Notes on a minibinder for a ricin B lectin domain-containing protein

A methionine stood out on the target's surface: nonpolar, on an exposed strand, with leucines close by and arginines around the rim. The target was a ricin B lectin domain-containing protein from Neoroseomonas, and the sequence used may be one domain of it. Ricin B-type lectin domains are best known for binding sugars. The binder was a 70-residue minibinder built from three helices. Every structure and every verdict on binding below was computed from models, and none was measured at the bench.

Target sequence: MRRIAFLLLLLPGTAGAAEITCPAAVTTPLTAEAMPGWMVDPHPSPTGFPYRGPDSAGRKRFEGVTIVDGGPGDLRAEAPGSLVPDESAMQGGQLRQRWDVSQGSPRGFLIVCRYEGTATVLAQVLPATARECVQMLPPRARGRALSALCR

Starting binder sequence: MRRSRKARRFAYNLQLMLEDAFRDVPPGTSPEEFIASMEERAKDFIAKNPDYKPILLELLREIKRRFMRQ

Modelled complex:
């Protein structure tokens, strides 16, 4: 057995940690059963995520991502630890925002997906292998959807 | 950066205001026009949320620096 073959097999696989993408839309009222793998929080923080009343039924489009330094309990804290992006730059007519999460945090990180017309969020604890989150914000005049990804 | 970590306590509505400022910019808006639009929105936000003034002014300075360097 050649040692070189084992090294080649290890290199491609270890860089491909799971990608987490916010759903492009959700249907409210939202339940945990409808979103396996996600925490559903209808009112994550009274001061950080303002209450907007009971959800109307309907399709709510992805409105952006918030990255939190902390665990699930921090979503309900007065100050949930929302991170300022480490980089913000124009790319292809869109605003690209990047958070570097590769150095980790004692409490971990959350991806928090926000939706238009509801205070309900989807949240997930980032795996310890996550390196970054990126959000692409197109101008509204272009009519393109927002996108966000953690990997 | 320690200062960035302290600023990470900014409110969700501050993030929404910054995102809306960018997303509502018409196509073809110059960098100078974009910055002026963000400063106008920041004045409204600070009037309603005065405790965030130092953090918001620091964030605006950083955004301005990055956009003008393109």
């Amino acid at each position: 057995m050649r040692r070189i073959a084992f090294l080649l097999l290890l290199l491609p696989g270890t860089a491909g940690a799971a990608e987490i993408t916010c759903p492009a839309a959700v249907t409210t009222p939202l339940t945990a059963e409808a979103m396996p793998g996600w925490m559903v929080d209808p009112h994550p923080s009274p001061t950080g995520f303002p209450y907007r009343g009971p959800d109307s039924a309907g399709r709510k489009r992805f409105e952006g991502v918030t990255i939190v330094d902390g665990g699930p309990g921090d979503l309900r804290a007065e100050a949930p630890g929302s991170l300022v992006p480490d980089e913000s730059a124009m790319q292809g007519g869109q605003l690209r925002q990047r958070w570097d999460v590769s150095q980790g945090s004692p409490r971990g990180f959350l991806i928090v997906c926000r939706y238009e017309g509801t205070a309900t969020v989807l949240a997930q604890v980032l795996p310890a292998t996550a390196r970054e989150c990126v959000q692409m914000l197109p101008p509204r005049a272009r009519g393109r959807a927002l996108s966000a990804l953690c990997r | 950066m320690r200062r960035s970590r302290k600023a990470r306590r900014f409110a969700y509505n501050l993030q929404l205001m910054l995102e809306d400022a960018f997303r509502d910019v018409p196509p073809g808006t110059s960098p100078e026009e974009f910055i002026a639009s963000m400063e106008e929105r920041a004045k409204d936000f600070i009037a309603k949320n005065p405790d965030y003034k130092p953090i918001l002014l620091e964030l605006l300075r950083e955004i301005k620096r990055r956009f003008m360097r393109q």

The methionine was the target's Met90. In the starting model the binder's first helix lay across the site, with Phe22 against the target's Met90, Gln94, Leu95, Leu137, Pro138 and Pro139. Nearby, the binder's Glu19 paired with the target's Arg114, and the binder's Arg23 reached the target around Arg140. Phe67, on the third helix, also touched Met90. Swaps were tried one variant at a time, each on the incumbent, the best design so far.

The first variant carried p.Phe22Ala, in the middle of the first helix. Probably, this swap left the binder binding the target less tightly, so the starting design stayed the incumbent. Phe22 had covered Met90, Leu95, Leu137 and the two prolines of the target. The model gave no reliable placement for Ala22, so its contacts could not be read. A likely reason is size, since alanine is too small to fill the space of a phenyl ring.

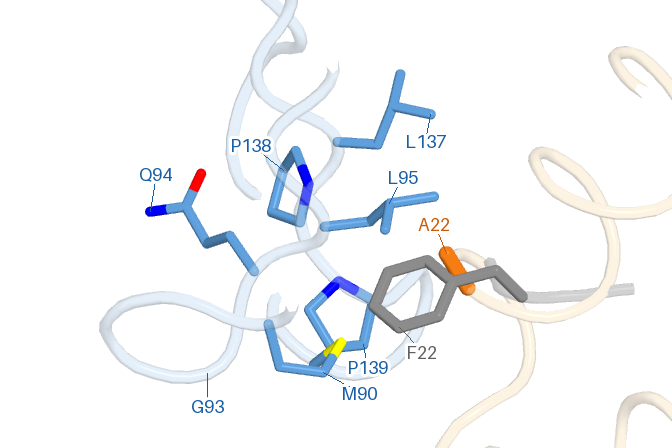
Close-up of p.Phe22Ala, old side chain gray and new one orange, with target residues including Met90, Leu95, Leu137 and Pro139 in blue. The close-ups each come from a single predicted structure, whose polar contacts are dashed; the discussion ignores those that don't recur across predictions.

Next came p.Glu19Leu, one helical turn before Phe22. Once this variant was considered, binding was expected to decrease relative to the incumbent, which was kept. Glu19 had formed a salt bridge with the target's Arg114 and a hydrogen bond to its Gln135, while resting against Leu137. Leu19 had no dependable modelled position. Leucine can offer nonpolar contact but no charge, so Arg114 probably lost its partner.

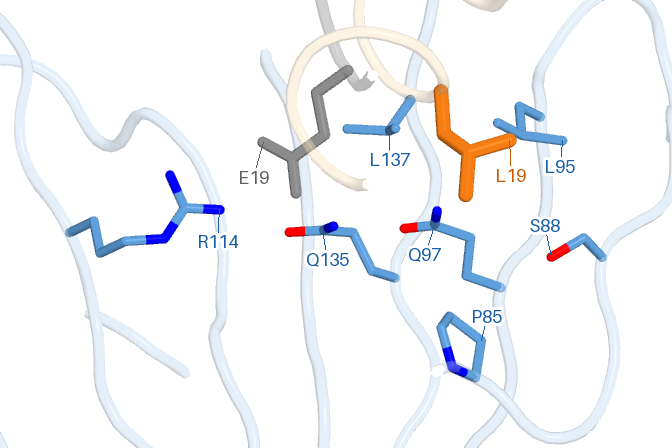
Close-up of p.Glu19Leu, laid onto the earlier design's pose, with the target's Arg114, Gln135 and Leu137 among the residues drawn.

Here p.Arg5Glu, near the start of the first helix, and p.Phe22Asp were examined together. Binding to the target was predicted to be diminished by the pair, and neither swap was carried forward. Arg5 had made no steady contact, whereas Phe22 had its broad nonpolar patch. Neither new side chain was placed with confidence. Aspartate is small and charged, which probably suits that patch poorly, though the pair cannot be separated.

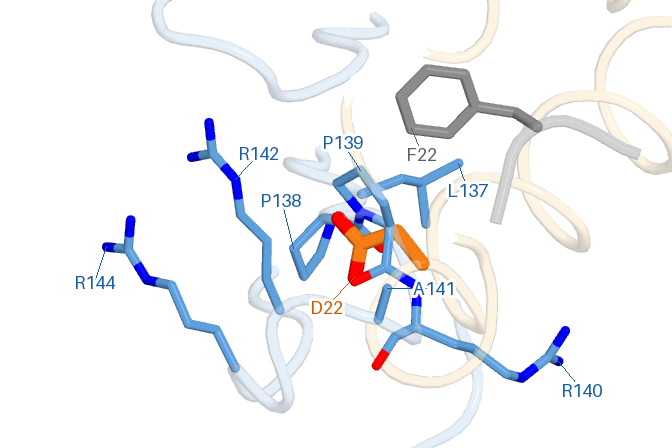
Close-up of p.Phe22Asp, laid onto the earlier design's pose, with the target's Leu137, Pro138, Pro139 and Arg140 among the residues drawn.

The following variant combined p.Arg5Lys with p.Gln15Asn, both on the first helix. In silico, its affinity improved greatly over the incumbent, and both swaps were carried forward. Gln15 had used its side chain to bond the backbone of the target's Val65. Asn15 instead hydrogen-bonded to Gln97 and sat against Pro85, while Lys5 touched Ala79. Elsewhere, the binder's Leu18 reached Leu95, Val25 reached Pro139 and Pro31 reached Met90, while Phe22 let go of Pro138. The shorter amide may have suited the place beside Gln97 better, but the two swaps came together and the gain cannot be assigned to either.

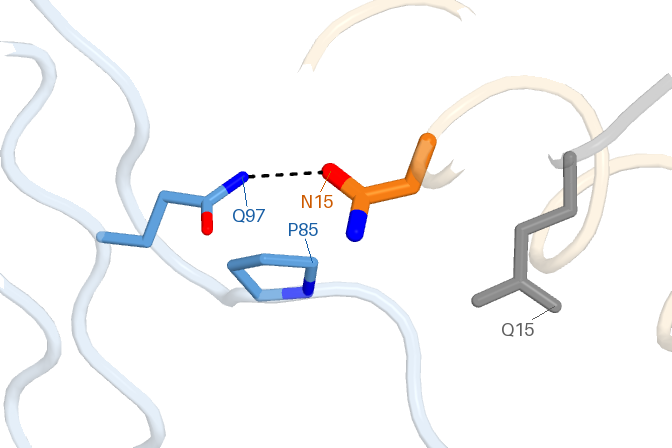
Close-up of p.Gln15Asn, with the old binder laid onto the new pose and the target's Pro85 and Gln97 drawn.

On the third helix, p.Phe67Arg was tried. In this model, the swap appeared to leave the binder worse at binding the target, and the incumbent held. Phe67 had lain against the target's Ser88, Ala89, Met90 and Leu95. Arg67 kept no steady contact with the target, and the neighbouring Gln70 lost its touch on Ala89. The likely cause is polarity: a charged side chain gains little from a mostly nonpolar surface.

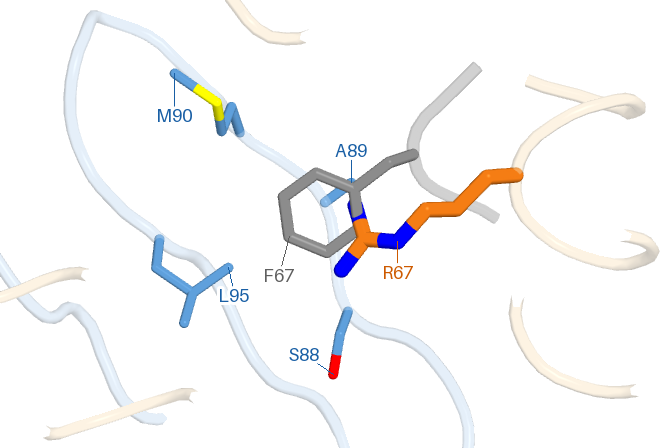
Close-up of p.Phe67Arg, with the target's Ser88, Ala89, Met90 and Leu95 drawn.

Two aromatic positions of the first helix were changed at once, p.Tyr12Arg and p.Phe22Arg. Relative to the incumbent, this variant probably bound far worse, and it was dropped. Tyr12 had bonded through its side chain to the backbone of the target's Gly48, hydrogen-bonded to Thr66 and rested on Thr66 and Ser82. Phe22 had covered Met90, Gln94, Leu95 and Pro139. Neither arginine was reliably placed. Two aromatic rings were exchanged for charges, a plausible reason for the size of the drop, but the share of each is unknown.

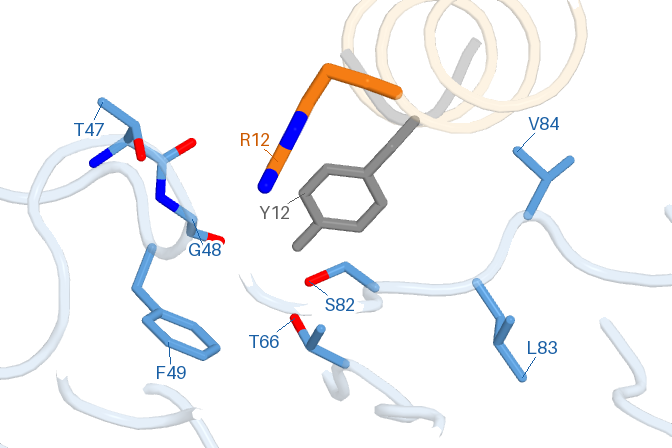
Close-up of p.Tyr12Arg, laid onto the earlier design's pose, with the target's Gly48, Thr66 and Ser82 among the residues drawn.

Another paired variant joined p.Phe22Arg to p.Arg23Ile, its neighbour on the helix. Probably, these swaps left the binder binding the target much less tightly, so the incumbent was unchanged. Arg23 had touched the target's Leu137, Arg140 and Leu146, and its side chain had bonded the backbone of Pro138. Its own backbone had bonded the backbone of Arg140. The model did not settle either new side chain. Isoleucine cannot supply the side-chain hydrogen bond, which may have added to the loss of the ring at position 22.

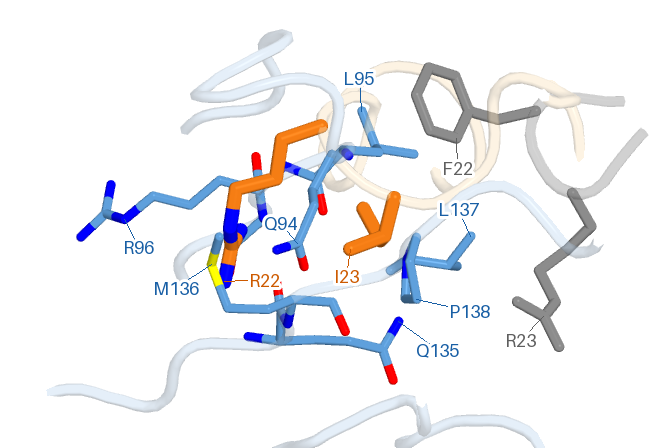
Close-up of p.Phe22Arg and p.Arg23Ile, laid onto the earlier design's pose, with the target's Gln94, Leu95, Leu137 and Pro138 among the residues drawn.

At p.Leu16Tyr, the change was again on the first helix, facing the target's Pro50. Once the variant was considered, binding was expected to decrease relative to the incumbent, and Leu16 was retained. Leu16 had rested on Pro50. Tyr16 kept that contact and added one with Arg114. The listed contacts therefore do not explain the poorer prediction; the extra bulk of tyrosine may have cost something they do not show.

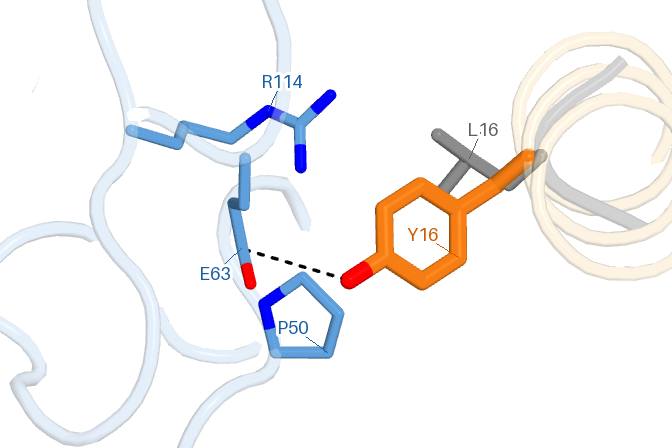
Close-up of p.Leu16Tyr, with the target's Pro50, Glu63 and Arg114 drawn.

Here p.Lys5Glu and p.Tyr12Gly were examined in one variant. Binding to the target was predicted to be strongly diminished by them, and the incumbent stood. Glu5 gave up the touch on the target's Ala79. Gly12 lost the bonds to Gly48 and Thr66, keeping only a bond between its own backbone and that of Ser82, while the binder's Arg66 gained a contact with Asp86. Glycine has no side chain to replace the tyrosine ring and hydroxyl, probably a serious loss, although the swap at position 5 may have contributed.

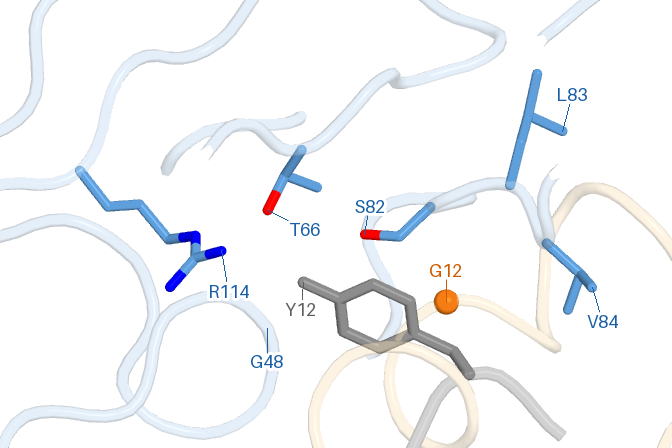
Close-up of p.Tyr12Gly, with the target's Gly48, Thr66, Ser82 and Arg114 among the residues drawn.

The same helix then received p.Tyr12Asn with p.Phe22Tyr. In silico, the variant's affinity declined sharply relative to the incumbent, and nothing was carried forward. Tyr12 had held the target's Gly48, Thr66 and Ser82, and Phe22 had covered Met90, Gln94, Leu95 and Pro139. Neither replacement had a trustworthy modelled position. Asparagine lacks an aromatic ring, and tyrosine brings a polar hydroxyl to a largely nonpolar patch. Either could have hurt, and this variant does not say which did.

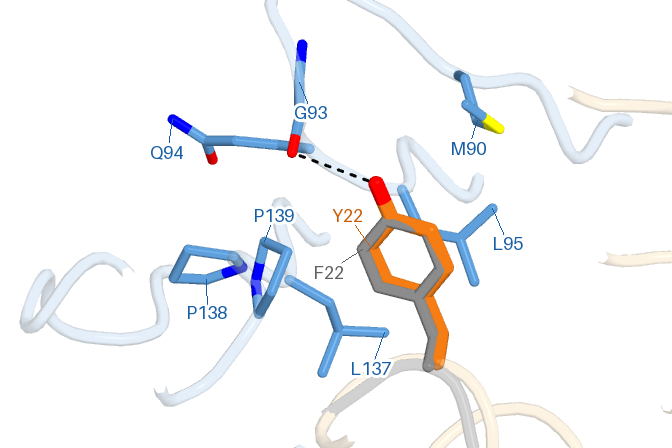
Close-up of p.Phe22Tyr, with the target's Met90, Leu95, Leu137 and Pro139 among the residues drawn.

Attention moved to the third helix with p.Arg66Gln. In this model, the swap appeared to leave the binder better at binding the target, and it was carried forward. Arg66 had made only glancing contact with the target's Val84, Pro85, Asp86, Ser88 and Ala89. The side chain of Gln66 bonded the backbone of Asp86 and Ser88 and lay against Glu87, although Gln70 lost its touch on Ala89. A neutral amide can hydrogen-bond to backbone groups, which probably served better here than a loosely held charge.

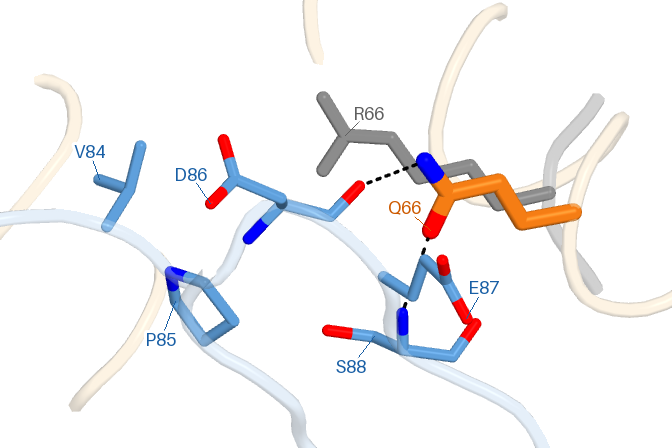
Close-up of p.Arg66Gln, with the target's Val84, Pro85, Asp86, Glu87 and Ser88 drawn.

With Gln66 now in the incumbent, p.Glu19Gln and p.Phe22Ala were tried together. Relative to that design, the variant probably bound far worse, and it was set aside. Gln19 hydrogen-bonded to the target's Gln97 and Arg114 and to the backbone of Val65, but it lost the salt bridge to Arg114 and the bond to Gln135. Ala22 kept only Leu95. The whole pose shifted, and Tyr12 lost its bonds to Gly48 and Thr66. Lost charge at one position and lost size at the other both fit the result, without separating them.

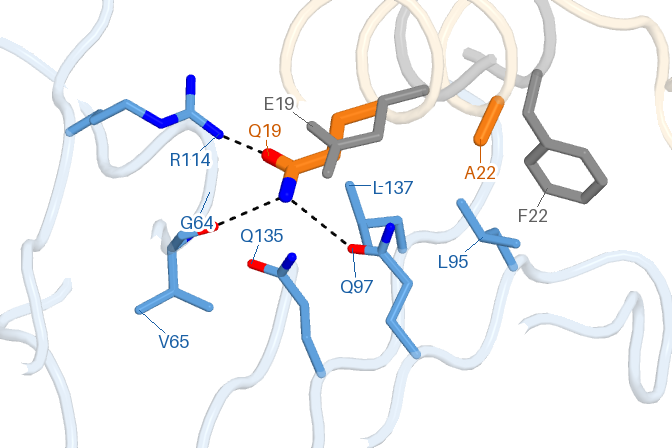
Close-up of p.Glu19Gln and p.Phe22Ala, with the target's Val65, Leu95, Gln97, Arg114 and Gln135 among the residues drawn.

In the loop after the first helix, p.Pro27Glu was tested. Probably, this swap left the binder binding the target less tightly, and Pro27 stayed. The proline had rested against the target's Ala141 and Arg142. Glu27 made no steady contact, even with Arg142 nearby to offer a positive charge. The polar, charged side chain apparently did not make up for the compact nonpolar contact.

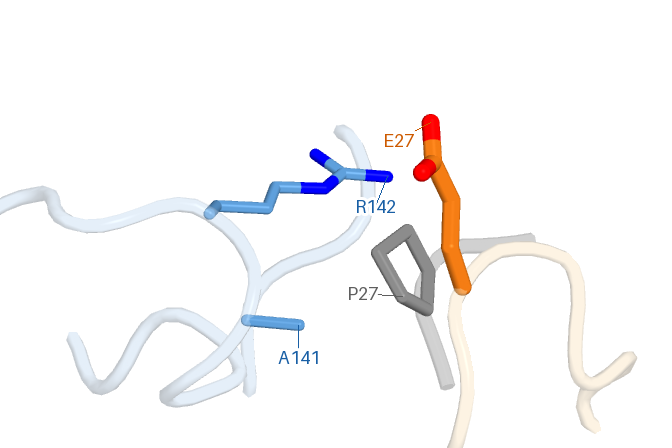
Close-up of p.Pro27Glu, with the target's Ala141 and Arg142 drawn.

The next variant paired p.Phe22Ala with p.Phe34Leu on the second helix. Once both were considered, binding was expected to decrease greatly relative to the incumbent, which remained in place. Ala22 again kept only the target's Leu95, losing Met90, Gln94 and Pro139. Phe34 had made no steady contact, while Leu34 gained one with Met90. That gain evidently did not offset the rest, probably because alanine left too much of the nonpolar patch uncovered.

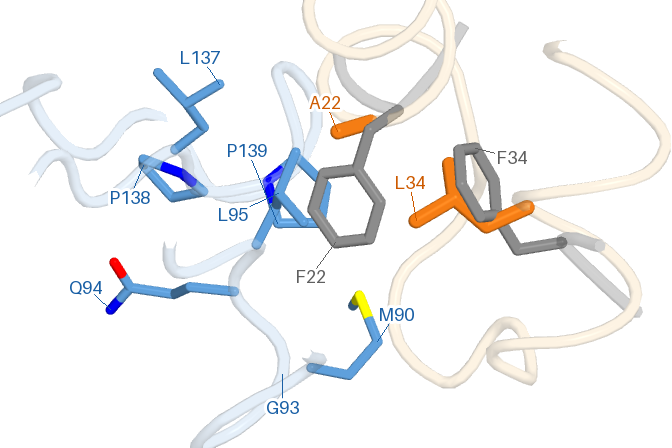
Close-up of p.Phe22Ala and p.Phe34Leu, with the target's Met90, Gln94, Leu95 and Pro139 among the residues drawn.

Here p.Tyr12Gly and p.Leu16Ile were examined as a pair. Binding to the target was predicted to be strongly diminished, and the incumbent was kept. Gly12 retained only its backbone bond to the backbone of Ser82. Ile16 still touched Pro50 and also met Arg114. The pose shifted, and the binder's Asp20 lost its salt bridge with the target's Arg52. The missing tyrosine side chain is the more visible loss, but the effect of isoleucine was not isolated.

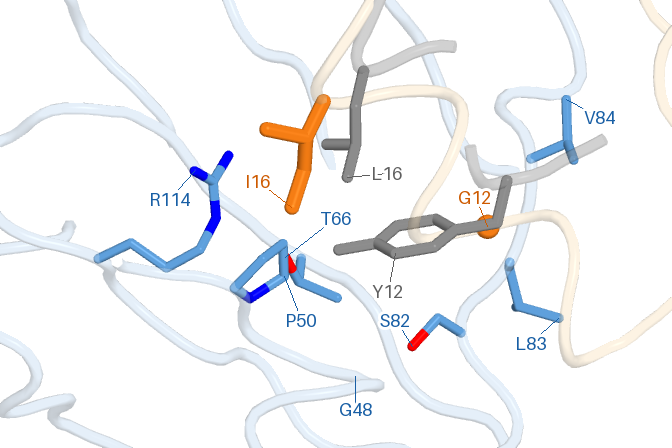
Close-up of p.Tyr12Gly and p.Leu16Ile, with the target's Gly48, Pro50, Thr66, Ser82 and Arg114 among the residues drawn.

Position 15 was revisited with p.Asn15Leu. In silico, the variant's affinity declined sharply relative to the incumbent, so Asn15 was kept. Leu15 still rested against the target's Pro85 but lost the hydrogen bond to Gln97. Glu19 also lost its contact with Gln97, while Tyr12 gained one with Pro50. Leucine has no polar group to satisfy Gln97, the simplest reading of the drop.

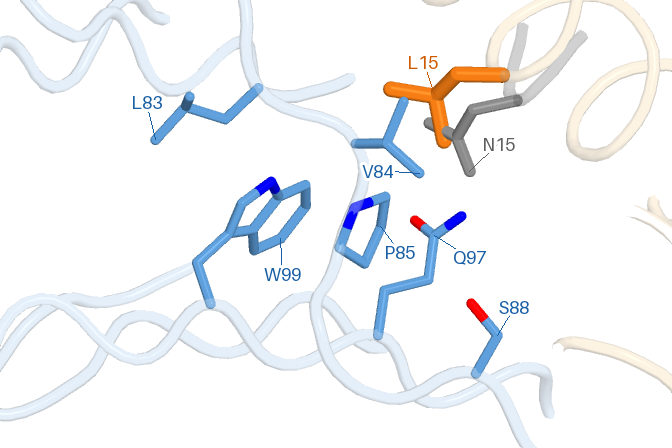
Close-up of p.Asn15Leu, with the target's Pro85, Ser88, Gln97 and Trp99 among the residues drawn.

A much smaller change in the first helix was p.Ala11Gly. In this model, it appeared to leave the binder far worse at binding the target, and Ala11 stayed. Ala11 had only grazed the target's Val84; Gly11 grazed Ser82 and Val84. Phe22 gained Leu137, but Tyr12 lost its bond to the backbone of Gly48. These modest changes do not fully explain so large a fall.

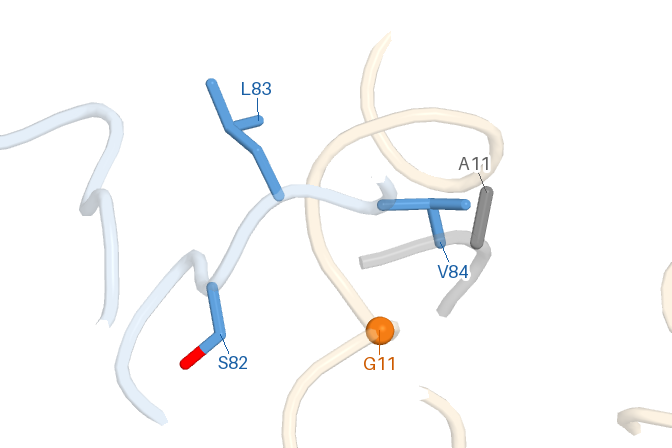
Close-up of p.Ala11Gly, with the old binder laid onto the new pose and the target's Ser82, Leu83 and Val84 drawn.

The next pair was p.Lys5Glu and p.Arg23His. Relative to the incumbent, this variant probably bound far worse, and it was not adopted. Lys5 had no steady contact by this stage, whereas Arg23 still held the target's Pro138 backbone and touched Leu137, Arg140 and Leu146. Neither new side chain was confidently positioned. Histidine is shorter than arginine and may not have reached the same partners, but the pairing leaves this unproven.

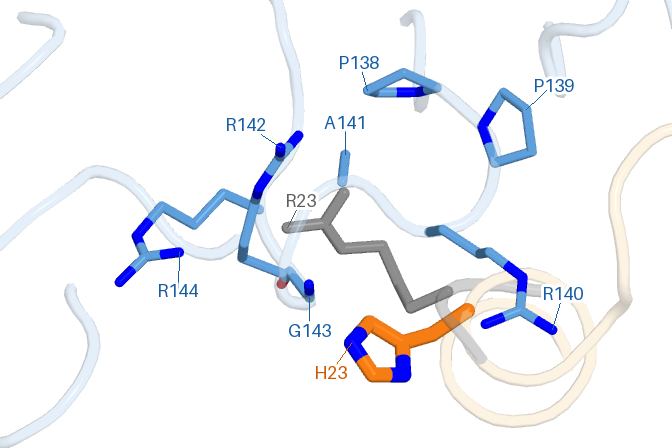
Close-up of p.Arg23His, with the target's Pro138, Pro139, Arg140 and Arg142 among the residues drawn.

Position 23 was then changed alone, as p.Arg23Leu. Probably, the swap left the binder binding the target much less tightly, and the incumbent was retained. Leu23 kept its contacts with the target's Leu137, Arg140 and Leu146, as well as the backbone-to-backbone bond with Arg140. What disappeared was the side-chain bond to the backbone of Pro138. Removing the positive charge beside Arg140 should have eased some repulsion, so the lost polar bond probably mattered more.

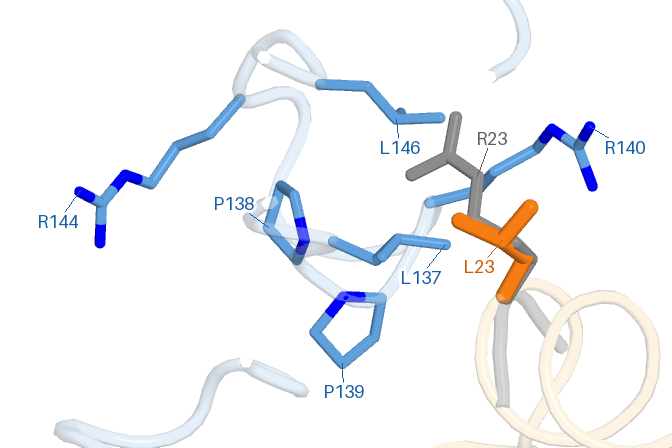
Close-up of p.Arg23Leu, with the target's Leu137, Pro138, Arg140 and Leu146 among the residues drawn.

The best design overall was therefore the variant that added p.Arg66Gln to p.Arg5Lys and p.Gln15Asn. It was predicted to bind far better than the starting design, with a confidently modelled interface.

Final binder sequence: MRRSKKARRFAYNLNLMLEDAFRDVPPGTSPEEFIASMEERAKDFIAKNPDYKPILLELLREIKRQFMRQ

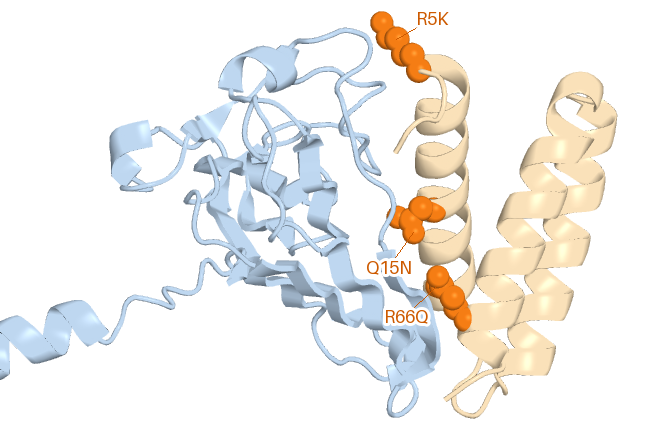
The whole final complex, target pale blue and binder pale orange, with the side chains that differ from the start, Lys5, Asn15 and Gln66, as orange spheres.

Taken together, the predictions favor a binder that covers the target's nonpolar patch and meets the polar groups around it. At the center, Met90, Leu95 and Pro139 want a large nonpolar aromatic such as Phe22. Alanine alone was predicted to be worse there, and aspartate, arginine and tyrosine fared no better in combination with other swaps. Phe67 plays a similar part beside Ser88, Ala89 and Met90, where arginine is best avoided.

Around that patch, side chains need matching polarity. Position 19 favors a glutamate to pair with the target's Arg114; leucine lost ground alone, and glutamine did so alongside a second swap. Position 15 favors asparagine, which can bond Gln97, over leucine. Position 23 favors arginine, whose side chain bonds the backbone of Pro138, even with Arg140 close by. Position 66 favors glutamine, which bonds the backbone of Asp86 and Ser88.

Tyr12 appears to be worth keeping for Gly48, Thr66 and Ser82, although each of its replacements was tested with another swap. Pro27 suits Ala141 and Arg142 better than glutamate does. Leu16 is preferred to tyrosine against Pro50, and Ala11 to glycine, for reasons the contacts do not make clear. The value of Lys5 itself remains open, since it was never tested alone. The main things to avoid are charge or lost bulk against the nonpolar patch, and purely nonpolar side chains where the target offers a hydrogen bond or a charge.